The target is a VanW family protein from Brevibacillus.

Target sequence: MPAYDRHELIQKLGVDEEQVLGIYYTSMEGSTDNRKHNIVKAMRKINGEKIKPGEIFSYNEEVGNSNLAEDNWKEAHVIVNGQLTAGYGGGICQVSSTLFNAVQEAKLPIVERHTHSKTVGYVPVGQDATVAYGLLDFRFSNPFDHTLTIKAKVFDDTNVVIAILKK

Starting minibinder sequence: QDYEEARRFYLRSRRYFGSRELTRKFFAFLAYPREGADEARRRFLRDEAGGDPELARRIRAFFAARDRLRARLIAR

Predicted starting complex, target first:
């Protein structure tokens, strides 16, 4: 697992380092075009979201139902019982897992988080946050008296970067 | 498995309700309300069943099926 310079990630995001409470990145290198599409779509949906004091963020509320082809989600491979299989919205759990690790670095209270029963390739074992619309969510709260902002951007068509900002 | 079970659950619900519109409303409801869940479910049932006892029974059965699947996925 490569070591990544926190300062470099902050510079890529173009944000003030003193505003960053947590930051994490994962790679979608080698992903199909459909999977990258779904990742970019989920990233766009959470980017810029504000979590007011005492508010609970819900990943499924913000990203929506990725099982819907009519909402421009693409069929992409997911892992089922250790087997690679096709499913709409493949890739959204990589985004929720990246967000979870940024939230965990920010030391924010976790309201709901679930792990995969099988290993995933984009985060270390035990560092995933599995979601399934209407069934399993990833939720965290803002315990502070100031607003938090999610910054989510993809760089170089591979680097999925999420930061939690104090503003 | 979690993705495929979630997808199969969604597709099964479309068949069960017989309506794409009702299925979308149901899943949007599941994604949104967090407080007062029992009261919120009773209101959803009242609003969407519209006094139709067979549809009300189907919505209640679907809530029960969703809860059972969720519990099984969490227990893994």
């Amino acid at each position: 697992m490569p070591a990544y310079d926190r300062h470099e990630l902050i510079q890529k995001l173009g944000v003030d380092e003193e505003q960053v409470l947590g930051i994490y990145y994962t790679s979608m290198e080698g992903s199909t075009d459909n999977r990258k599409h779904n990742i970019v779509k989920a990233m766009r949906k959470i980017n810029g979201e504000k979590i007011k004091p005492g508010e609970i963020f819900s990943y499924n509320e913000e990203v929506g139902n990725s099982n819907l082809a009519e909402d421009n989600w693409k069929e992409a491979h997911v892992i089922v019982n250790g087997q690679l299989t096709a499913g709409y919205g493949g890739g959204i759990c990589q985004v929720s897992s990246t967000l979870f690790n940024a939230v965990q670095e920010a030391k924010l209270p976790i309201v709901e988080r679930h792990t995969h029963s099988k290993t995933v390739g984009y985060v270390p074992v035990g560092q995933d946050a599995t979601v399934a619309y209407g069934l399993l969510d990833f939720r965290f709260s803002n315990p502070f008296d100031h607003t938090l902002t999610i910054k989510a951007k993809v760089f170089d068509d591979t680097n999925v970067v999420i930061a939690i900002l104090k503003k | 498995q979690d993705y495929e079970e979630a997808r199969r659950f969604y597709l099964r619900s479309r068949r069960y309700f017989g309506s794409r519109e009702l299925t979308r409303k149901f899943f949007a409801f599941l994604a949104y309300p967090r407080e007062g869940a029992d009261e919120a479910r009773r209101r959803f049932l009242r609003d969407e069943a519209g006094g139709d006892p067979e549809l009300a029974r189907r919505i209640r059965a679907f809530f029960a099926a969703r809860d059972r699947l969720r519990a099984r996925l969490i227990a893994r």

All structures and changes in binding described here are computed predictions, not measurements.

The first candidate puts glutamate in place of Arg42, in helix 3 of the binder. The starting design has no reliable placement on the target, so this arginine has no assignable partner. Per the model, binding after the swap moves neither up nor down. Reversing the charge leaves the placement unresolved, and the starting design remains the running best.

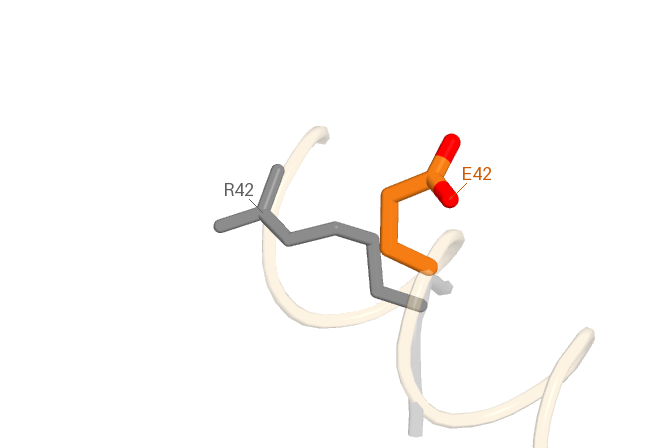
Glutamate (orange) in place of binder Arg42 (gray), with target residues, blue in other close-ups, too distant to be drawn. Dashes in these pictures mark polar contacts in a single prediction; the text goes by what most predictions agree on, which may be fewer bonds.

The second candidate has serine in place of Tyr32 in helix 2, another binder residue without a defined partner. This variant is predicted to bind the target better, and it becomes the running best. The binder now takes up a definite position, with Ser32 grazing the target's Glu61. So light a contact suggests that the gain comes more from removing the bulky ring than from anything serine adds.

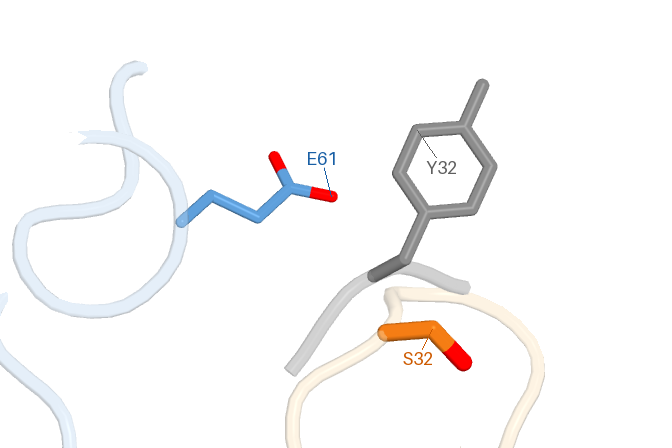
Serine in place of binder Tyr32, beside target Glu61.

The third candidate tries glutamate in place of Ser32, the binder residue that now brushes target Glu61. Predicted affinity following the swap turns out essentially unchanged, and serine stays. The glutamate makes no lasting contact with the target. That such different side chains perform alike supports the inference that losing tyrosine is what matters here.

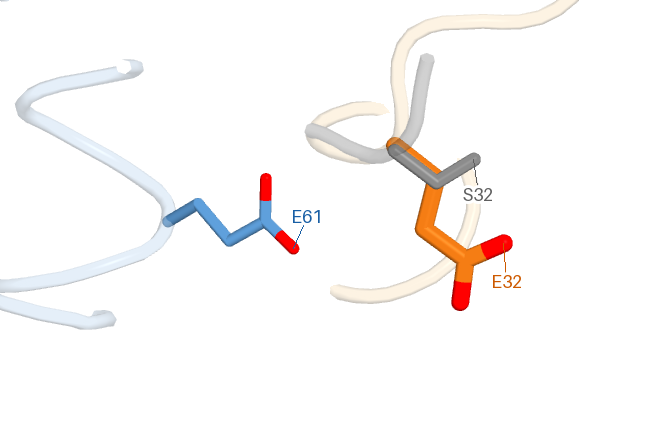
Glutamate in place of binder Ser32, shown with target Glu61.

The fourth candidate carries glutamine in place of Tyr3, a helix 1 residue that rests against the target's Val78. Computational scoring places it above the running best, and the swap is kept. The binder shifts, and Gln3 hydrogen-bonds to the backbone of target Val131. Binder Asp2 gains a hydrogen bond to target His116, while binder Ala6 and Arg7 settle against target Ala132 and Asn67. In exchange, binder Tyr10, Arg24 and Ala31 leave target Asn67, Leu68 and Tyr133, respectively. A slimmer side chain whose amide can pair with exposed backbone probably allows helix 1 to seat more favorably.

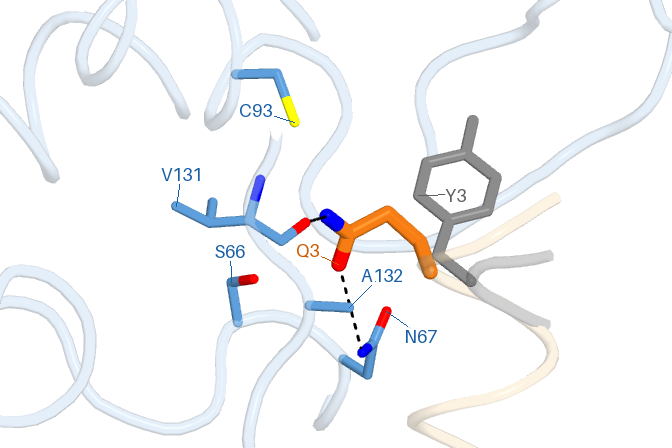
Glutamine in place of binder Tyr3, with the old binder laid onto the new pose near target Ser66, Asn67, Cys93, Val131 and Ala132.

The fifth candidate combines leucine in place of Phe62 with glutamate in place of Arg72. Both lie in the binder's helix 4, and neither original residue holds a contact with the target. Modelled binding, relative to the running best, moves sharply upward, and both swaps are carried forward. The new residues do not engage the target either, but binder Tyr10 now lies against target Asn65 and Tyr133, and binder Arg20 forms a salt bridge with target Glu70. The effect appears indirect, perhaps through the arrangement of the helices, and cannot be assigned to either swap alone.

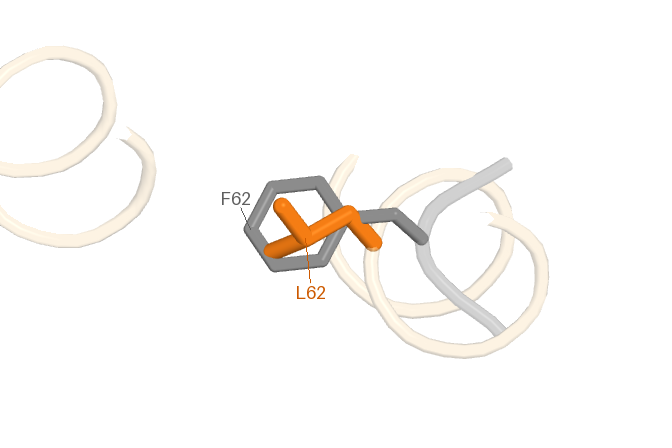
Leucine in place of binder Phe62, with no target residue near enough to be drawn.

The sixth candidate puts valine in place of Ile59, also in helix 4 and also without a steady target partner. The valine variant is expected to bind about as well as the running best, which keeps its isoleucine. Valine likewise stays out of the interface, and shortening this side chain by one carbon seems to matter little.

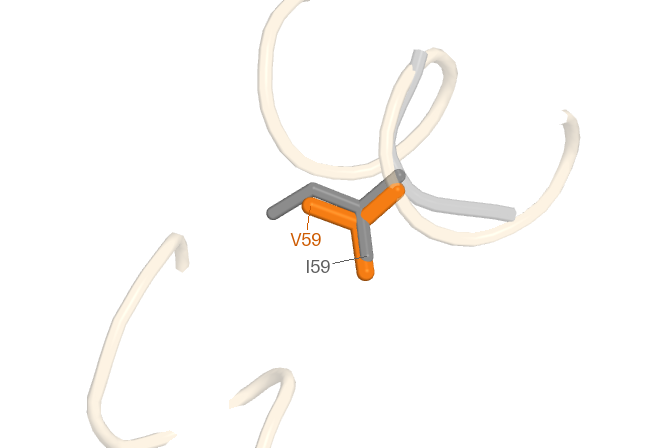
Valine in place of binder Ile59, with no target residue in drawing range.

The seventh candidate has histidine in place of Asp2, tryptophan in place of Gln3 and proline in place of Phe27. In the running best, Asp2 skims target His116, Thr130, Ala132 and Leu136, and Gln3 hydrogen-bonds to target Asn67 and the Val131 backbone. Phe27, in helix 2, lies against target Tyr133 and Gly134. Computed affinity turns out far lower, and the swaps are discarded. The binder can no longer be placed with confidence. Tryptophan may crowd the site that glutamine fits, and proline may distort helix 2 while removing an aromatic contact, but the effects cannot be separated.

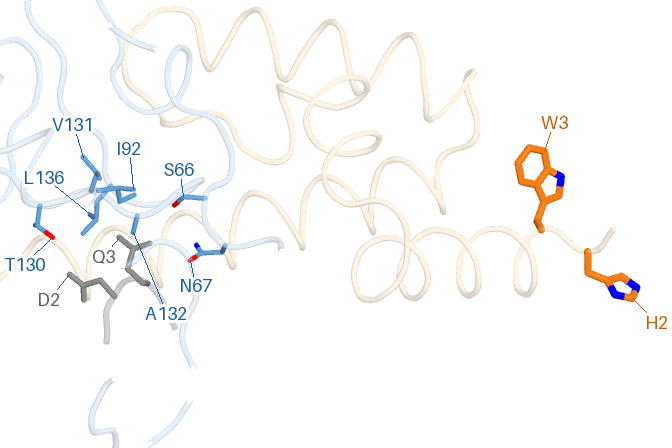
Tryptophan in place of binder Gln3 and histidine in place of Asp2, overlaid on the earlier pose near target Asn67, Thr130, Val131, Ala132 and Leu136.

The eighth candidate introduces glutamate in place of both Gln3 and Arg7, and phenylalanine in place of Arg66. Gln3 makes the hydrogen bonds just described, Arg7 leans on target Asn67 and Tyr88, and Arg66, in helix 4, hydrogen-bonds to the backbone of target Gly134. The calculation places this candidate far below the running best, so it is set aside. No dependable complex emerges. A plausible reason is that neither glutamate nor phenylalanine has a side chain able to donate a hydrogen bond to a backbone carbonyl.

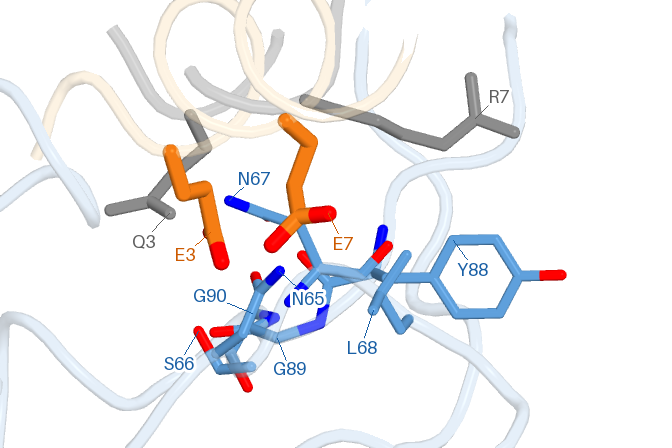
Glutamate in place of binder Gln3 and Arg7, overlaid on the earlier pose near target Ser66, Asn67, Tyr88 and Gly89.

The ninth candidate has leucine in place of Arg70. This helix 4 arginine forms a salt bridge with target Glu112 and a hydrogen bond to the backbone of target Leu135. Per the model, binding moves steeply downward, and arginine is retained. Leucine packs against target Leu135 and Leu136 but can make neither polar interaction. Some packing is gained elsewhere, while binder Gln3 loses its hydrogen bond to target Asn67, and binder Phe9 and Tyr10 part from target Leu135 and Tyr133. Hydrophobic contact apparently cannot replace the charged anchor, even beside two target leucines.

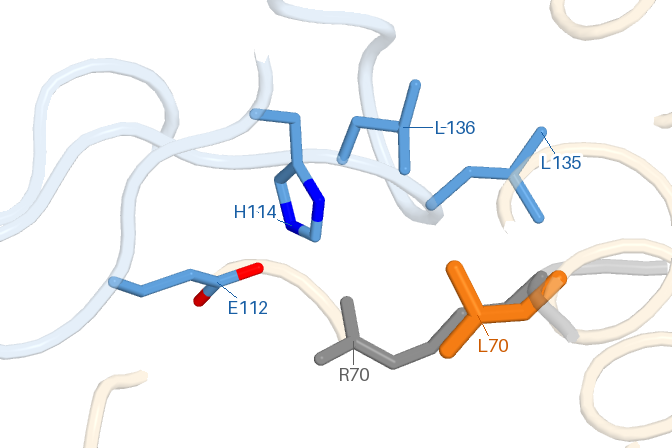
Leucine in place of binder Arg70, with target Glu112, His114, Leu135 and Leu136.

The tenth candidate carries arginine in place of Glu4, isoleucine in place of Ala6 and lysine in place of Arg66. Glu4 only brushes target Ala86, Ala6 sits against target Ala132, and Arg66 bonds to the backbone of target Gly134. This variant is predicted to bind much worse and is dropped. It has no well-defined position on the target. Isoleucine may be too large for the close approach of the two alanines, and lysine may not reproduce the reach and bonding geometry of arginine, although no swap is tested alone.

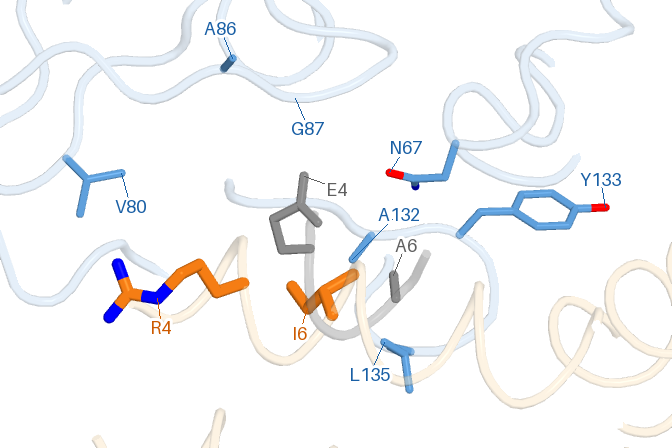
Isoleucine in place of binder Ala6 and arginine in place of Glu4, near target Asn67, Ala86, Ala132, Tyr133 and Leu135.

The eleventh candidate puts lysine in place of Tyr10, whose ring extends from helix 1 to target Asn65, Leu68 and Tyr133. Predicted affinity turns out much lower, and tyrosine stays. This single swap leaves the binding mode uncertain. The broad ring probably supplies a packing surface that a flexible, charged chain cannot.

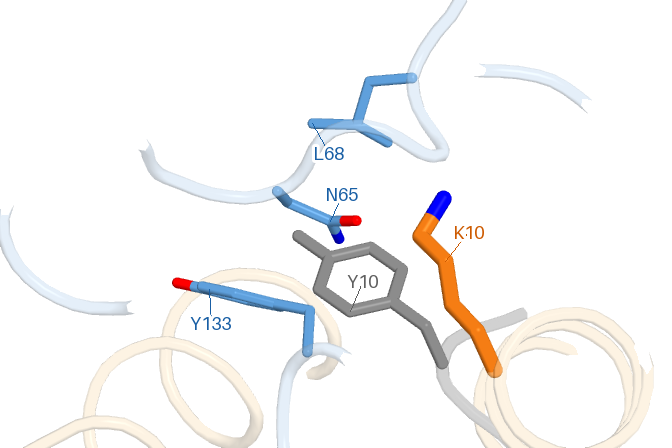
Lysine in place of binder Tyr10, with target Asn65, Leu68 and Tyr133.

The twelfth candidate has alanine in place of Asp2, valine in place of Ala31 and methionine in place of Pro33. Asp2 lightly touches target His116, Thr130, Ala132 and Leu136. Ala31, in helix 2, meets target Glu61 and hydrogen-bonds through its own backbone to target Ser58 and Arg139, while Pro33, in the following loop, rests on target Ile56. Computed scoring places the candidate above the running best, and all three swaps are adopted.

Val31 now fits against target Asn60, Glu61 and Tyr133, whereas Ala2 only skims target Thr130, Ala132 and Leu136, and Met33 just reaches target Arg139. Binder Gln3 loses its hydrogen bonds, and binder Tyr10 leaves target Tyr133. The broader packing of valine may outweigh these losses, but the gain belongs to the swaps as a group.

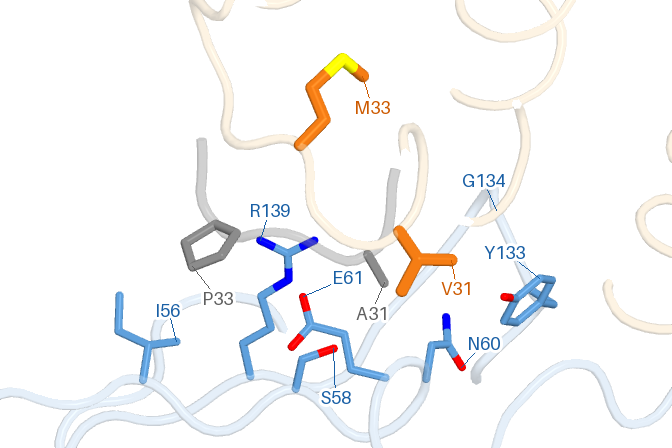
Valine in place of binder Ala31 and methionine in place of Pro33, near target Ile56, Ser58, Asn60, Glu61, Tyr133 and Arg139.

The thirteenth candidate pairs alanine in place of Glu4 with leucine in place of Arg7. Glu4 now has no stable partner, while Arg7 lies along target Asn67 and Tyr88. Modelled binding moves downward from the running best, and neither swap is kept. Ala4 makes no steady contact, and Leu7 reaches target Asn67 but not Tyr88. The loss probably reflects the shorter side chain, since arginine is well suited to lying against an aromatic ring, though a contribution from position 4 is not excluded.

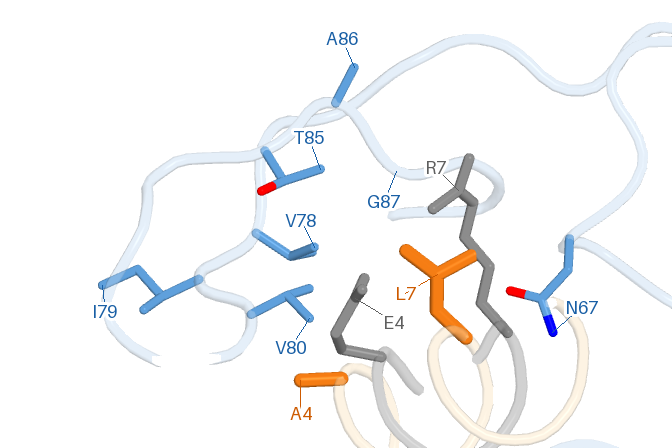
Leucine in place of binder Arg7 and alanine in place of Glu4, near target Asn67, Val78, Val80 and Ala86.

The fourteenth candidate has glutamate in place of Gln3, asparagine in place of Ser32 and methionine in place of Arg66. Gln3 sits loosely among target residues that include Asn67, Tyr88, Ile92 and Val131. Ser32 grazes target Glu61, and Arg66 still bonds to the backbone of target Gly134. The variant is expected to bind far worse and is not carried forward. No reliable docking is found. Placing a charge in the enclosed site at position 3 and removing the hydrogen bond at position 66 are likelier causes than the swap at position 32, which has already tolerated glutamate.

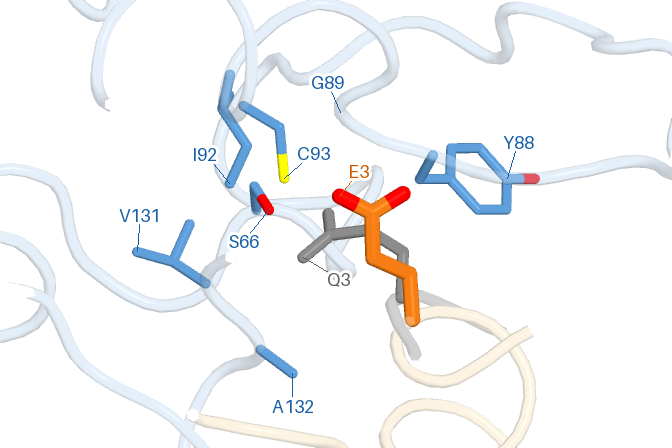
Glutamate in place of binder Gln3, overlaid on the earlier pose among target Ser66, Tyr88, Ile92, Cys93 and Val131.

The fifteenth candidate puts methionine in place of Val31, which contacts target Asn60, Glu61 and Tyr133. Computed affinity turns out far lower, so valine remains. Methionine touches the same residues, so the local contacts do not explain the drop. Elsewhere, binder Gln3 regains its bond to target Val131, and binder Tyr10 and Phe27 gain packing on target Tyr133 and Gly134, but the salt bridge from binder Arg20 to target Glu70 breaks. The longer side chain may nudge helix 2 out of its preferred position.

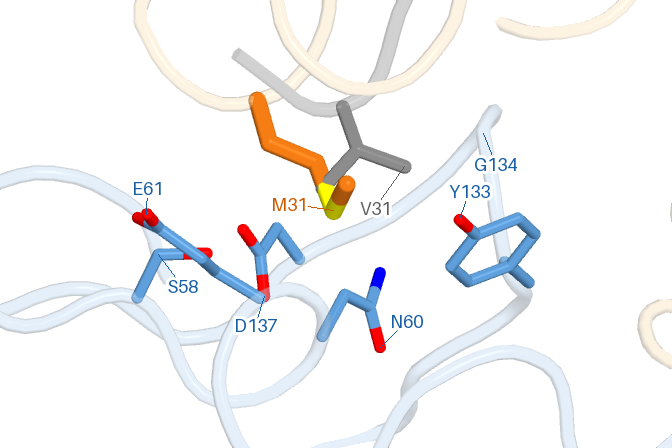
Methionine in place of binder Val31, near target Ser58, Asn60, Glu61 and Tyr133.

The sixteenth candidate carries glutamate in place of Leu69 and proline in place of Leu73. Both helix 4 leucines press against target Leu135, and Leu73 also meets target Leu136. The prediction places this candidate far below the running best, which stands. The binder again lacks a trustworthy placement. Glutamate brings a charge to a hydrophobic patch and proline is likely to disrupt the helix, so either could be responsible.

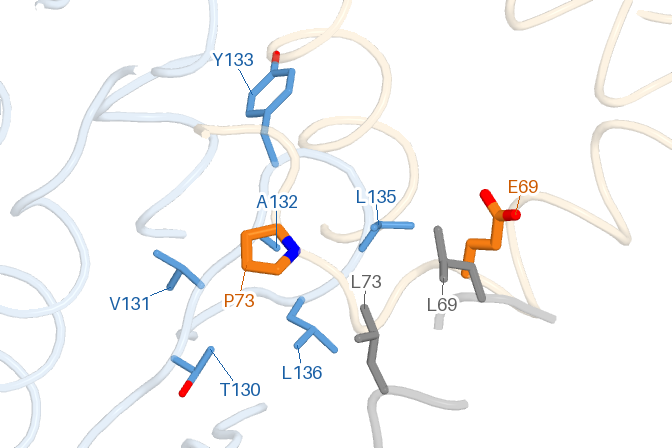
Proline in place of binder Leu73 and glutamate in place of Leu69, overlaid on the earlier pose near target Ala132, Tyr133, Leu135 and Leu136.

The best design overall is the twelfth candidate, which has a confidently modelled interface and is predicted to bind far better than the starting design. It carries Ala2, Gln3, Val31, Ser32, Met33, Leu62 and Glu72.

Final sequence: QAQEEARRFYLRSRRYFGSRELTRKFFAFLVSMREGADEARRRFLRDEAGGDPELARRIRALFAARDRLRAELIAR

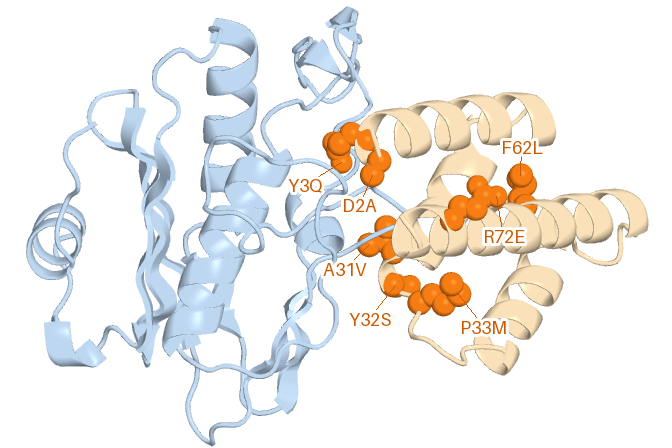
The whole final complex, with the target in pale blue, the binder in pale orange and the side chains that differ from the start as orange spheres.

The predictions favor a binder that surrounds the target's Ala132 to Leu136 loop with three helices. On helix 1, they favor a small residue at position 6 against target Ala132, arginine at 7 along target Asn67 and Tyr88, and tyrosine at 10 on target Asn65 and Leu68, with binder Phe9 covering target Leu135. Neutral, polar glutamine fares best of the residues tried at position 3. On helix 2, Phe27 and a compact valine at 31 meet target Tyr133. Binder Arg14 and Arg20 pair with target Glu70, and binder Arg24 with target Asp71, although these arginines are never swapped.

On helix 4, the favored arrangement has hydrophobic Leu69, Leu73 and Ile74 over the patch formed by target Leu135, Leu136 and His114. Binder Arg66 and Arg70 bond to the backbone of the target loop, and Arg70 also pairs with target Glu112. Positions away from the interface can matter too, as Leu62 and Glu72 jointly suggest.

The clearest things to avoid in the binder, each isolated by a single swap, are tyrosine at 3 or 32, lysine at 10, methionine at 31 and leucine at 70. Less certainly, because the swaps come in groups, the predictions disfavor glutamate or tryptophan at 3, bulk at 6, loss of arginine at 7 or 66, a charge at 69, and proline within the helices that face the target.